Scientist: The target is an acyl carrier protein from Streptomycetaceae: MTEQQLTAYLVEFIADILDLPPGEVGTDVPLEYLGVDSATALVLVTCLSEYLRREVRPVEVFDHPSVQELAEHLAGPVSEGAGAA

The starting binder is a nanobody, numbered sequentially along its chain: EVQLQASGGGFVQPGGSLRLSCAASGSTLGFLAMGWFRQAPGKEREFVSAISLLTGRTSYYADSVKGRFTISRDNSKNTVYLQMNSLRAEDTATYYCAPASLVTGRPVYDYWGQGTQVTVSS

Modelled complex:
């Protein structure tokens, strides 16, 4: 999964659950400021785990609390190739 | 892995109605939306409608079906419906359901089942 694909996924999730236009979902602000509470964040973690077919833990959202930060984290360093450095 | 089964097709006269069902045999958790697509012989598969799986509040329609078709879902059974009213000959196609993007209306994965045939003819 690319960072761009994960950003789109996160924006779609937030826009739907909070009944917002996708363009109003700021990618650089904390999820809490958008209105994502703890229960919603746990639903997101579960959805992400199923979507990515790997374990995503709640701490990953708490440590990367914006769409931009979380998408970058979930894409991981290998998404750009190990030799790209 | 989730299996998707479209059903409810049939033969109907113009102006008639049909209700299609898309049932998932596994968890749809992780997919944000389910979409209906259709393919007539000799044509490319085209988007018909999509609905959010998390809330069911957000739904999209292709212009050609807007006002005639209604997408809905069952709150607890991972089943999505397409109510098709005022059917026309040009609605004749095989109808498929698949996970979709709410923003683009495109399939997320290649999760095509056999589909269900809808034939509208006098």
């Amino acid at each position: 999964m690319t960072e761009q694909q994960l950003t789109a996924y996160l924006v779609e999730f937030i826009a739907d659950i909070l009944d917002l236009p996708p363009g109003e979902v700021g990618t650089d602000v904390p999820l809490e400021y958008l209105g994502v509470d703890s229960a919603t964040a746990l639903v997101l973690v579960t959805c992400l785990s199923e979507y990515l077919r790997r374990e995503v833990r709640p701490v990953e959202v708490f440590d990367h609390p914006s769409v931009q930060e979380l998408a970058e984290h979930l894409a991981g360093p290998v998404s750009e190739g190990a030799g790209a450095a | 892995e989730v299996q998707l089964q479209a059903s409810g097709g049939g033969f109907v006269q113009p102006g008639g109605s049909l209700r299609l069902s898309c049932a998932a045999s596994g968890s749809t958790l992780g997919f944000l939306a389910m979409g209906w697509f259709r393919q007539a012989p000799g044509k490319e598969r085209e988007f018909v409608s999509a609905i959010s799986l998390l809330t069911g509040r957000t739904s999209y329609y292709a212009d050609s079906v807007k006002g005639r078709f209604t997408i809905s879902r069952d709150n607890s059974k991972n089943t999505v419906y397409l109510q098709m009213n005022s059917l026309r000959a040009e609605d004749t196609a095989t109808y498929y359901c698949a996970p979709a993007s709410l923003v683009t209306g495109r399939p997320v994965y290649d999760y095509w089942g056999q589909g269900t045939q809808v034939t509208v003819s006098s």

Where do they meet?

Colleague: At a largely helical site where the target's acidic Glu12, Asp16 and Glu50 accompany its aromatic Tyr9 and Phe13. The binder's Leu32 and Leu54 cover the aromatic patch, its CDR2 hydrogen-bonds to target Asp16, and its CDR3 to target Glu12. Every structure and outcome here is a prediction, with no binding measurements behind it.

Scientist: What does p.Ser101Lys do in the binder's CDR3?

Colleague: It is far inferior by the score to the starting design, which remains the template, meaning the best design so far. Ser101 hydrogen-bonds to target Glu12, whereas the lysine variant cannot be placed reliably. Despite its complementary charge, lysine may be too long for this spot.

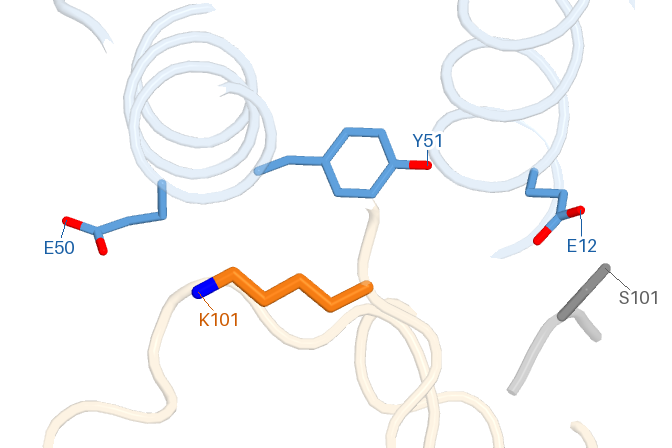
The p.Ser101Lys variant laid onto the earlier pose, with the old side chain gray, the new one orange, and target Glu12, Glu50 and Tyr51 blue. In every panel, a dashed line is a polar contact in that particular model; a bond that most other predictions lack is treated as absent in the text.

Scientist: And p.Leu32Trp, in CDR1?

Colleague: By the score, that variant is far inferior. Leucine lies against target Tyr9, Glu12 and Phe13, and with tryptophan no dependable arrangement emerges. The large indole probably overfills the space.

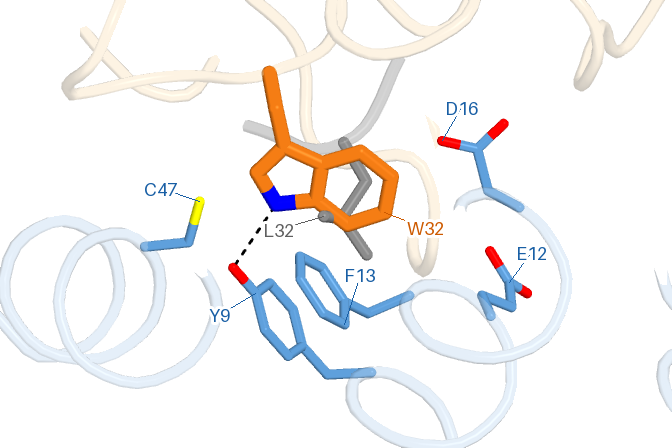
The p.Leu32Trp substitution beside target Tyr9, Glu12 and Phe13.

Scientist: How about p.Leu54His, in CDR2?

Colleague: It is about level with the template, so leucine stays. Packing against target Phe13 gives way to glancing contact with target Asp16, Ile17 and Cys47. The contacts don't explain why that costs so little.

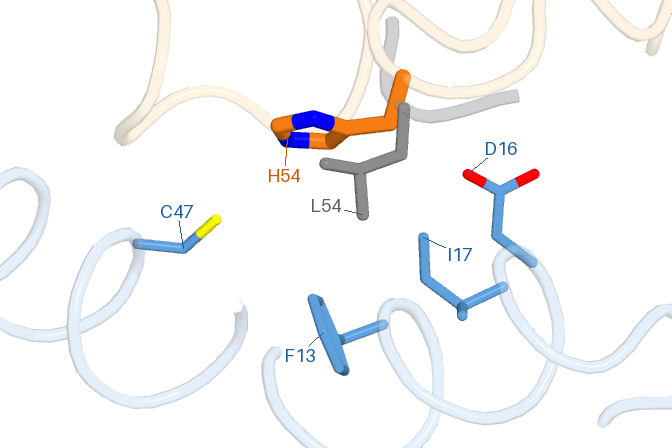
The p.Leu54His substitution with target Phe13, Asp16, Ile17 and Cys47.

Scientist: What about a smaller side chain at binder position 32, p.Leu32Ala?

Colleague: Far inferior by the score, and the binder's placement becomes uncertain. A methyl group presumably cannot cover target Tyr9, Glu12 and Phe13 as leucine does. Together with tryptophan, this suggests a space suited to a medium-sized hydrophobic side chain.

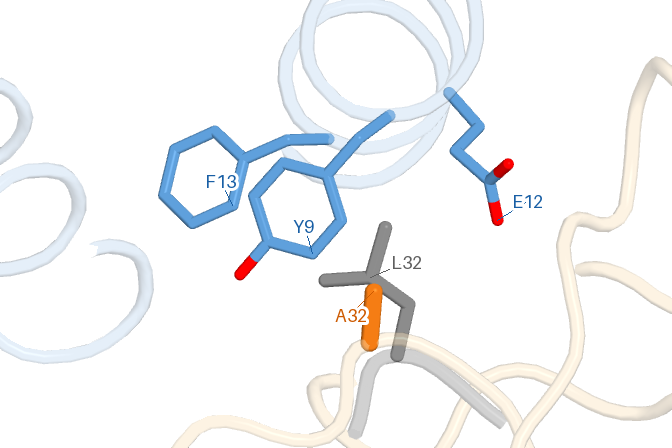
The p.Leu32Ala substitution facing target Tyr9, Glu12 and Phe13.

Scientist: What happens with p.Tyr109Phe, in CDR3?

Colleague: The score is essentially unchanged, and tyrosine is kept. It only grazes target Tyr51, and phenylalanine has no consistent partner, so the hydroxyl seems to contribute little.

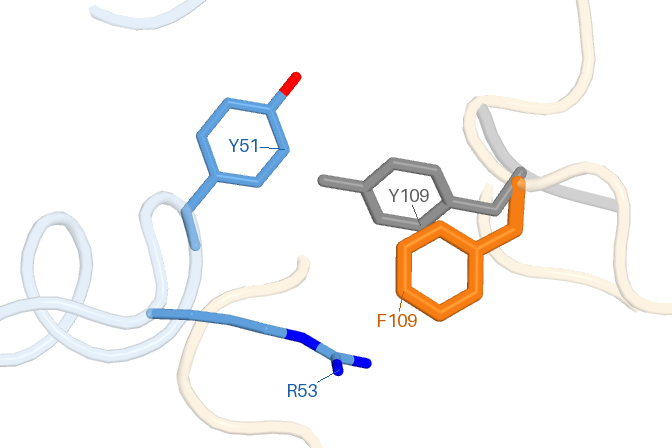
The p.Tyr109Phe substitution near target Tyr51 and Arg53.

Scientist: And p.Thr58Arg, in CDR2?

Colleague: This variant is superior by the score and becomes the template. Threonine hydrogen-bonds to target Asp16. Arginine instead rests against target Ala15 and Asp16, hydrogen-bonds to the backbone of Ala15 and Leu20, and forms a salt bridge with Asp19. Its reach and positive charge appear well matched to this acidic loop.

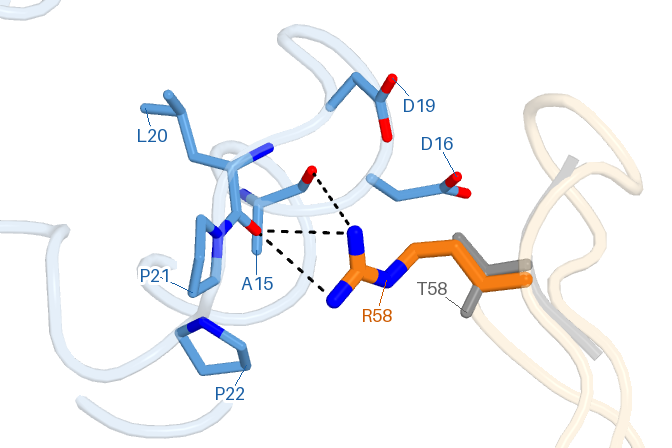
The p.Thr58Arg substitution with target Ala15, Asp16, Asp19 and Leu20.

Scientist: With Arg58 in the binder, how does p.Ser101Thr fare?

Colleague: It roughly ties by the score and is not adopted. Serine's hydrogen bond to target Glu12 dwindles to a faint contact, while binder Thr55 gains a backbone hydrogen bond to target Asp16. Those changes may offset each other.

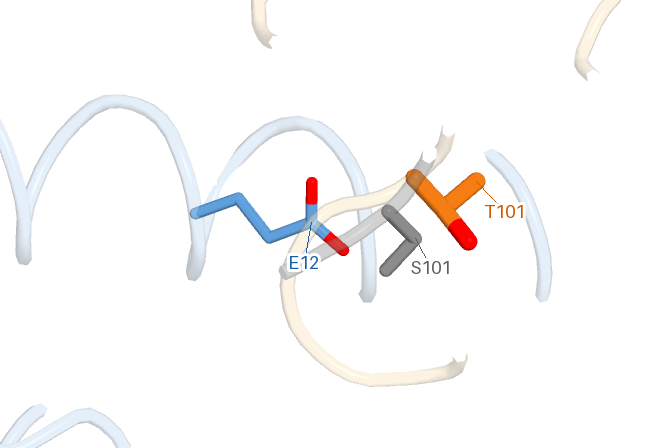
The p.Ser101Thr substitution beside target Glu12.

Scientist: What does an aromatic ring do in p.Leu54Phe?

Colleague: It leaves the design far inferior by the score. Phenylalanine keeps leucine's contact with target Phe13 and adds Val43 and Cys47, which binder Leu29 also reaches. However, binder Arg57 loses its hydrogen bond to the target's Ile17 backbone, and binder Arg58 its packing against target Asp16. The ring may gain its contacts by displacing the rest of CDR2.

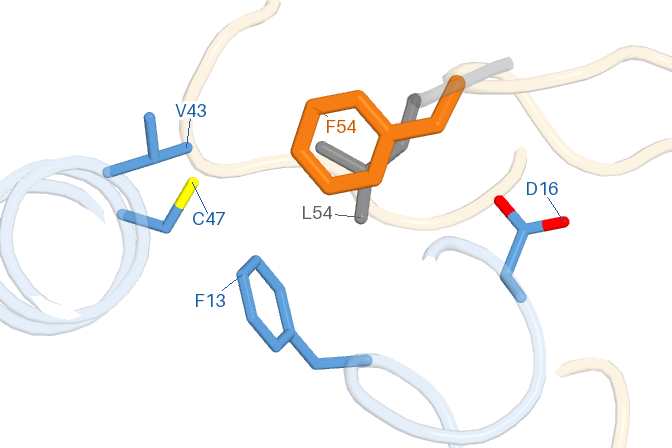
The p.Leu54Phe substitution among target Phe13, Asp16, Val43 and Cys47.

Scientist: And p.Arg58Tyr?

Colleague: Tyrosine is inferior by the score. It touches target Asp16 and hydrogen-bonds to Asp19, but lacks arginine's salt bridge and bonds to the target backbone. Binder Arg57 takes up a salt bridge with target Asp19 while releasing the Ile17 backbone. Replacing the charge pair thus seems insufficient without the backbone bonds.

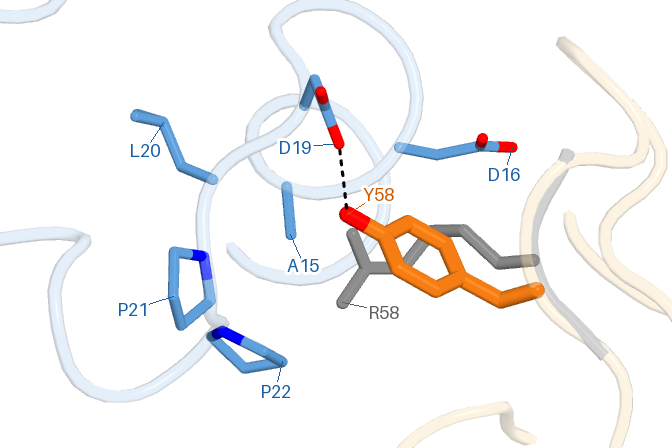
The p.Arg58Tyr substitution with target Ala15, Asp16, Asp19 and Leu20.

Scientist: What comes of p.Leu102Val, in CDR3?

Colleague: A new template, superior by the score. Both residues lie against target Glu12 and hydrogen-bond to it through their backbone. The gain appears elsewhere, in a backbone hydrogen bond from binder Leu54 to target Asp16. Perhaps the shorter, branched valine lets the loops settle better.

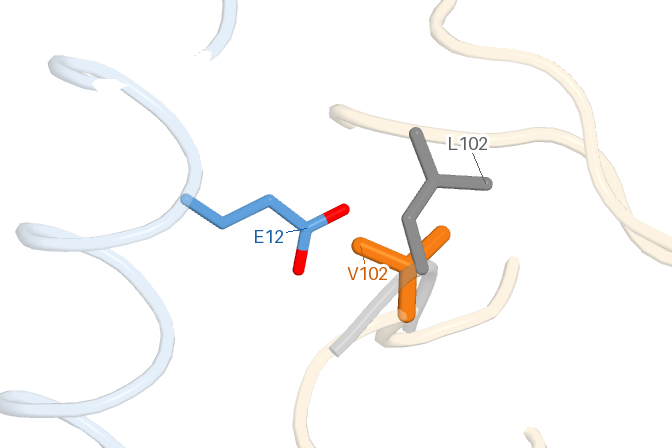
The p.Leu102Val substitution next to target Glu12.

Scientist: How does p.Gly30Met + p.Arg57His do, across CDR1 and CDR2?

Colleague: By the score, the pair is far inferior. Methionine retains glycine's backbone hydrogen bond to target Tyr9 and adds packing against Glu50 and Tyr51. Histidine makes no lasting contact, whereas arginine bonds to the backbone of target Asp16 and Ile17 and leans on Asp19. That loss is a plausible cause, but the two substitutions' effects cannot be separated.

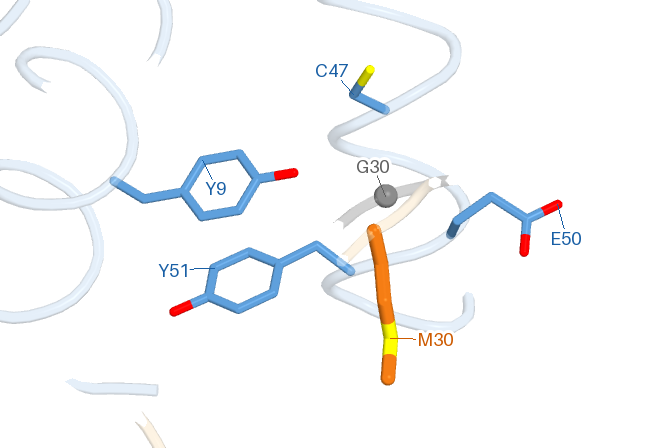
The p.Gly30Met substitution with target Tyr9, Cys47, Glu50 and Tyr51.

Scientist: And p.Leu54Gln?

Colleague: It comes out inferior by the score. Glutamine preserves leucine's packing against target Phe13 and Ile17 and its backbone bond to Asp16, yet binder Arg57 loses hold of target Ile17 and Asp19. As with phenylalanine, the cost may lie in disturbing a neighbor. Polarity alone is a weak explanation, since histidine is tolerated in the starting design.

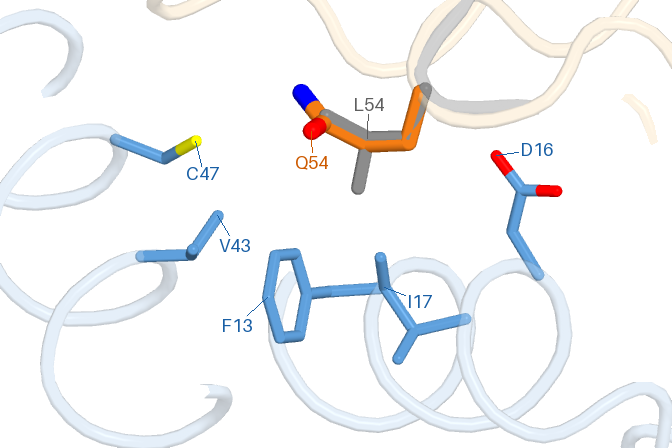
The p.Leu54Gln substitution near target Phe13, Asp16 and Ile17.

Scientist: What about p.Phe31Ser + p.Tyr109Gly, in CDR1 and CDR3?

Colleague: That variant is far inferior by the score, with no trustworthy docking geometry. In the template, Phe31 has no stable target contact and Tyr109 merely brushes target Tyr51 and Arg53, so contacts explain little. One or both rings may support the binder's own loops.

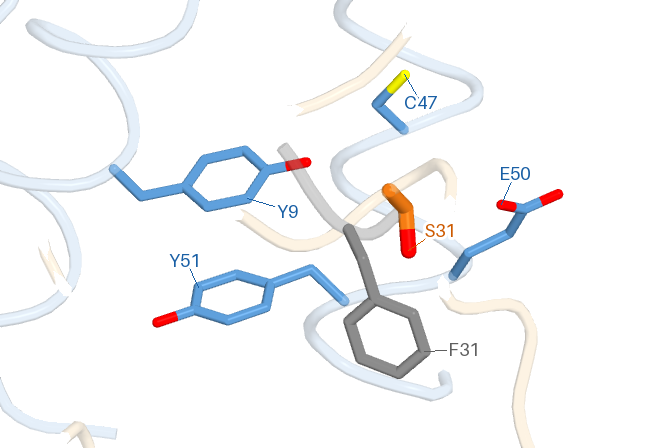
The p.Phe31Ser substitution with target Tyr9, Cys47, Glu50 and Tyr51.

Scientist: What does p.Ala33Gln do in CDR1?

Colleague: Against this template, it is far inferior by the score. Glutamine turns alanine's marginal contact with target Glu12 into a hydrogen bond, but the binder shifts. Its Ser27 and Thr28 now bond to target Glu50, while its Leu29 leaves Glu50 and its Gly30 and Leu32 lose contacts with target Tyr9. The new bond seems to come at the price of CDR1's seating.

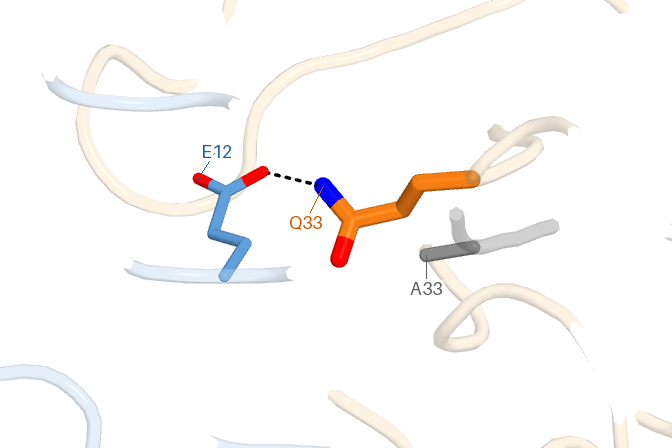
The p.Ala33Gln substitution beside target Glu12.

Scientist: And p.Leu29Pro + p.Val108Glu, in CDR1 and CDR3?

Colleague: Together they are superior by the score, and both enter the template. Proline keeps leucine's contact with target Glu50 but not Thr46. Glutamate lies against target Tyr51 as valine does, and adds a hydrogen bond to it. Binder Gly30 gains a backbone bond to target Glu50 and framework Tyr60 meets target Pro22, although binder Ser101 loses its bond to target Glu12. Proline may stiffen CDR1, but neither substitution can be credited alone.

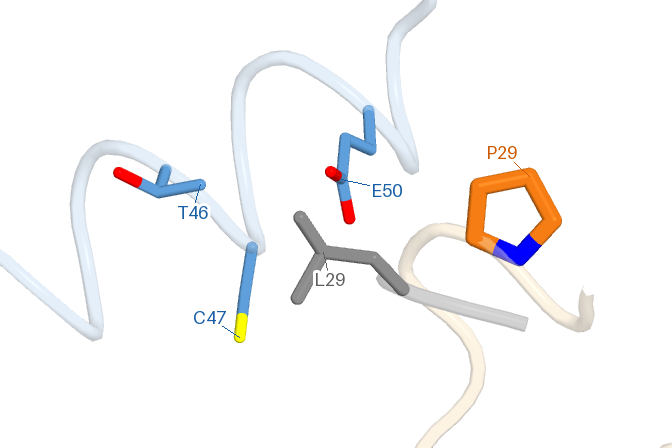
The p.Leu29Pro substitution near target Thr46, Cys47 and Glu50.

Scientist: How does p.Val102Asn + p.Glu108Val compare?

Colleague: It is far inferior by the score. Asparagine still touches target Glu12 but lacks valine's backbone bond to it, and the restored Val108 touches target Tyr51 without a hydrogen bond. Binder Arg58 also loses packing against target Asp19 and Leu20. Either substitution, or both, could be responsible.

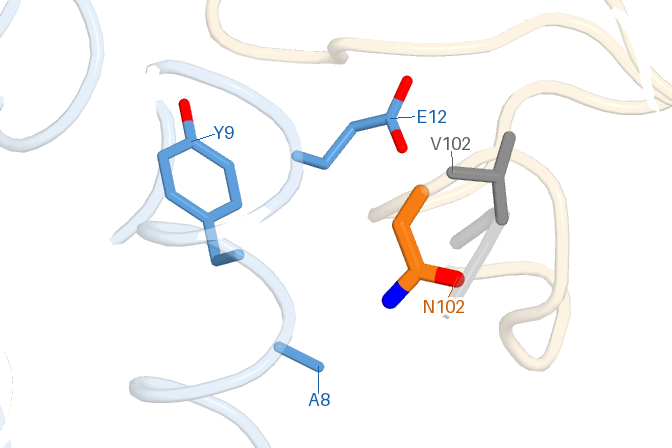
The p.Val102Asn substitution with target Ala8, Tyr9 and Glu12.

Scientist: What about p.Ala33Gln on the current template?

Colleague: Here it is superior by the score and is carried forward. Where alanine hardly reaches target Glu12, glutamine presses against it and hydrogen-bonds to it. Binder Ser101 regains its bond to that glutamate, the backbone of binder Val103 joins in, and binder Leu54 meets target Cys47. The two templates differ only by Pro29 and Glu108, so one or both presumably let glutamine fit without unseating CDR1.

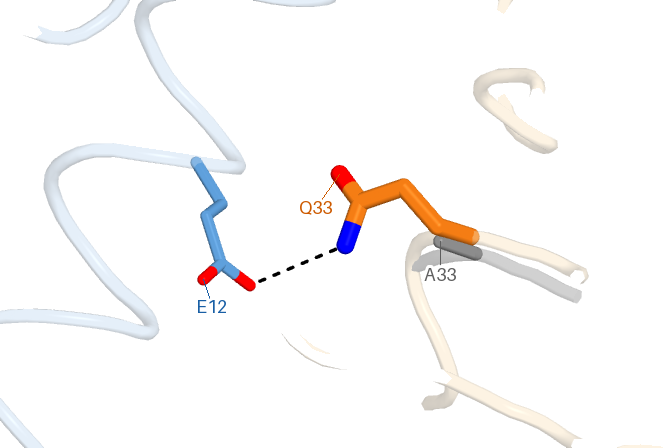
The p.Ala33Gln substitution and target Glu12.

Scientist: And p.Gly30Val, in CDR1?

Colleague: Valine proves inferior by the score, so glycine stays. The new side chain contacts target Cys47 and Glu50, but glycine's backbone bonds to target Tyr9 and Glu50 disappear, as does binder Leu54's contact with Cys47. A branched residue may prevent the backbone shape those bonds need.

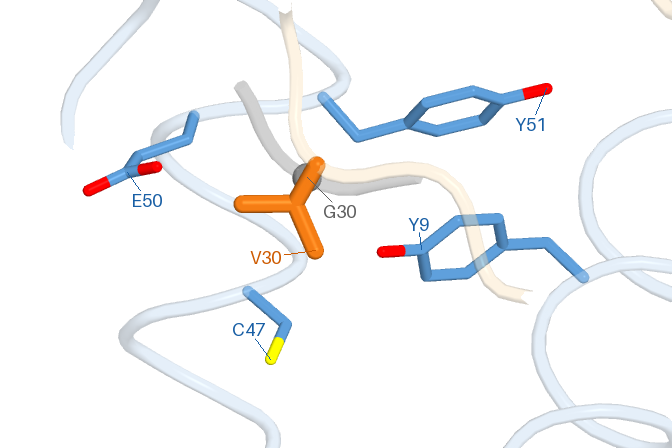
The p.Gly30Val substitution among target Tyr9, Cys47, Glu50 and Tyr51.

Scientist: Which design is best overall?

Colleague: The one carrying p.Leu29Pro + p.Ala33Gln + p.Thr58Arg + p.Leu102Val + p.Val108Glu. It is far superior to the start by the score, and its interface is predicted with confidence. Its sequence is: EVQLQASGGGFVQPGGSLRLSCAASGSTPGFLQMGWFRQAPGKEREFVSAISLLTGRRSYYADSVKGRFTISRDNSKNTVYLQMNSLRAEDTATYYCAPASVVTGRPEYDYWGQGTQVTVSS

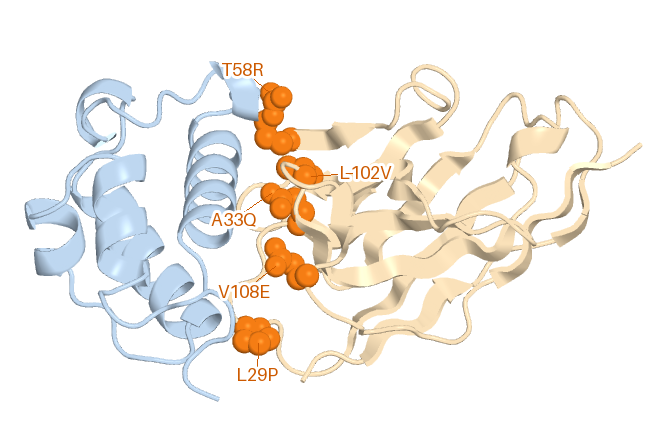
The final complex, with the target pale blue, the binder pale orange, and side chains that differ from the start as orange spheres.

Scientist: So what does this target want from a binder?

Colleague: The predictions favor hydrogen-bond donors around its acidic residues and closely fitted packing on its aromatic patch. Target Glu12 takes bonds from the binder's small Ser101, the backbone of Val102 and Val103, and Gln33, which helps only in the template with Pro29 and Glu108. Target Asp16 pairs with binder Ser52 and Thr55, while the long, positive Arg57 and Arg58 hold the target's backbone and Asp19. Leucine suits binder positions 32 and 54 against target Phe13, and glycine at binder position 30 offers its backbone to target Tyr9 and Glu50.

In the binder, the predictions disfavor lysine at 101, a much larger or smaller residue at 32, phenylalanine or glutamine at 54, and removing the rings at 31 and 109 together. Above all, they disfavor extra packing that comes at the expense of backbone hydrogen bonds.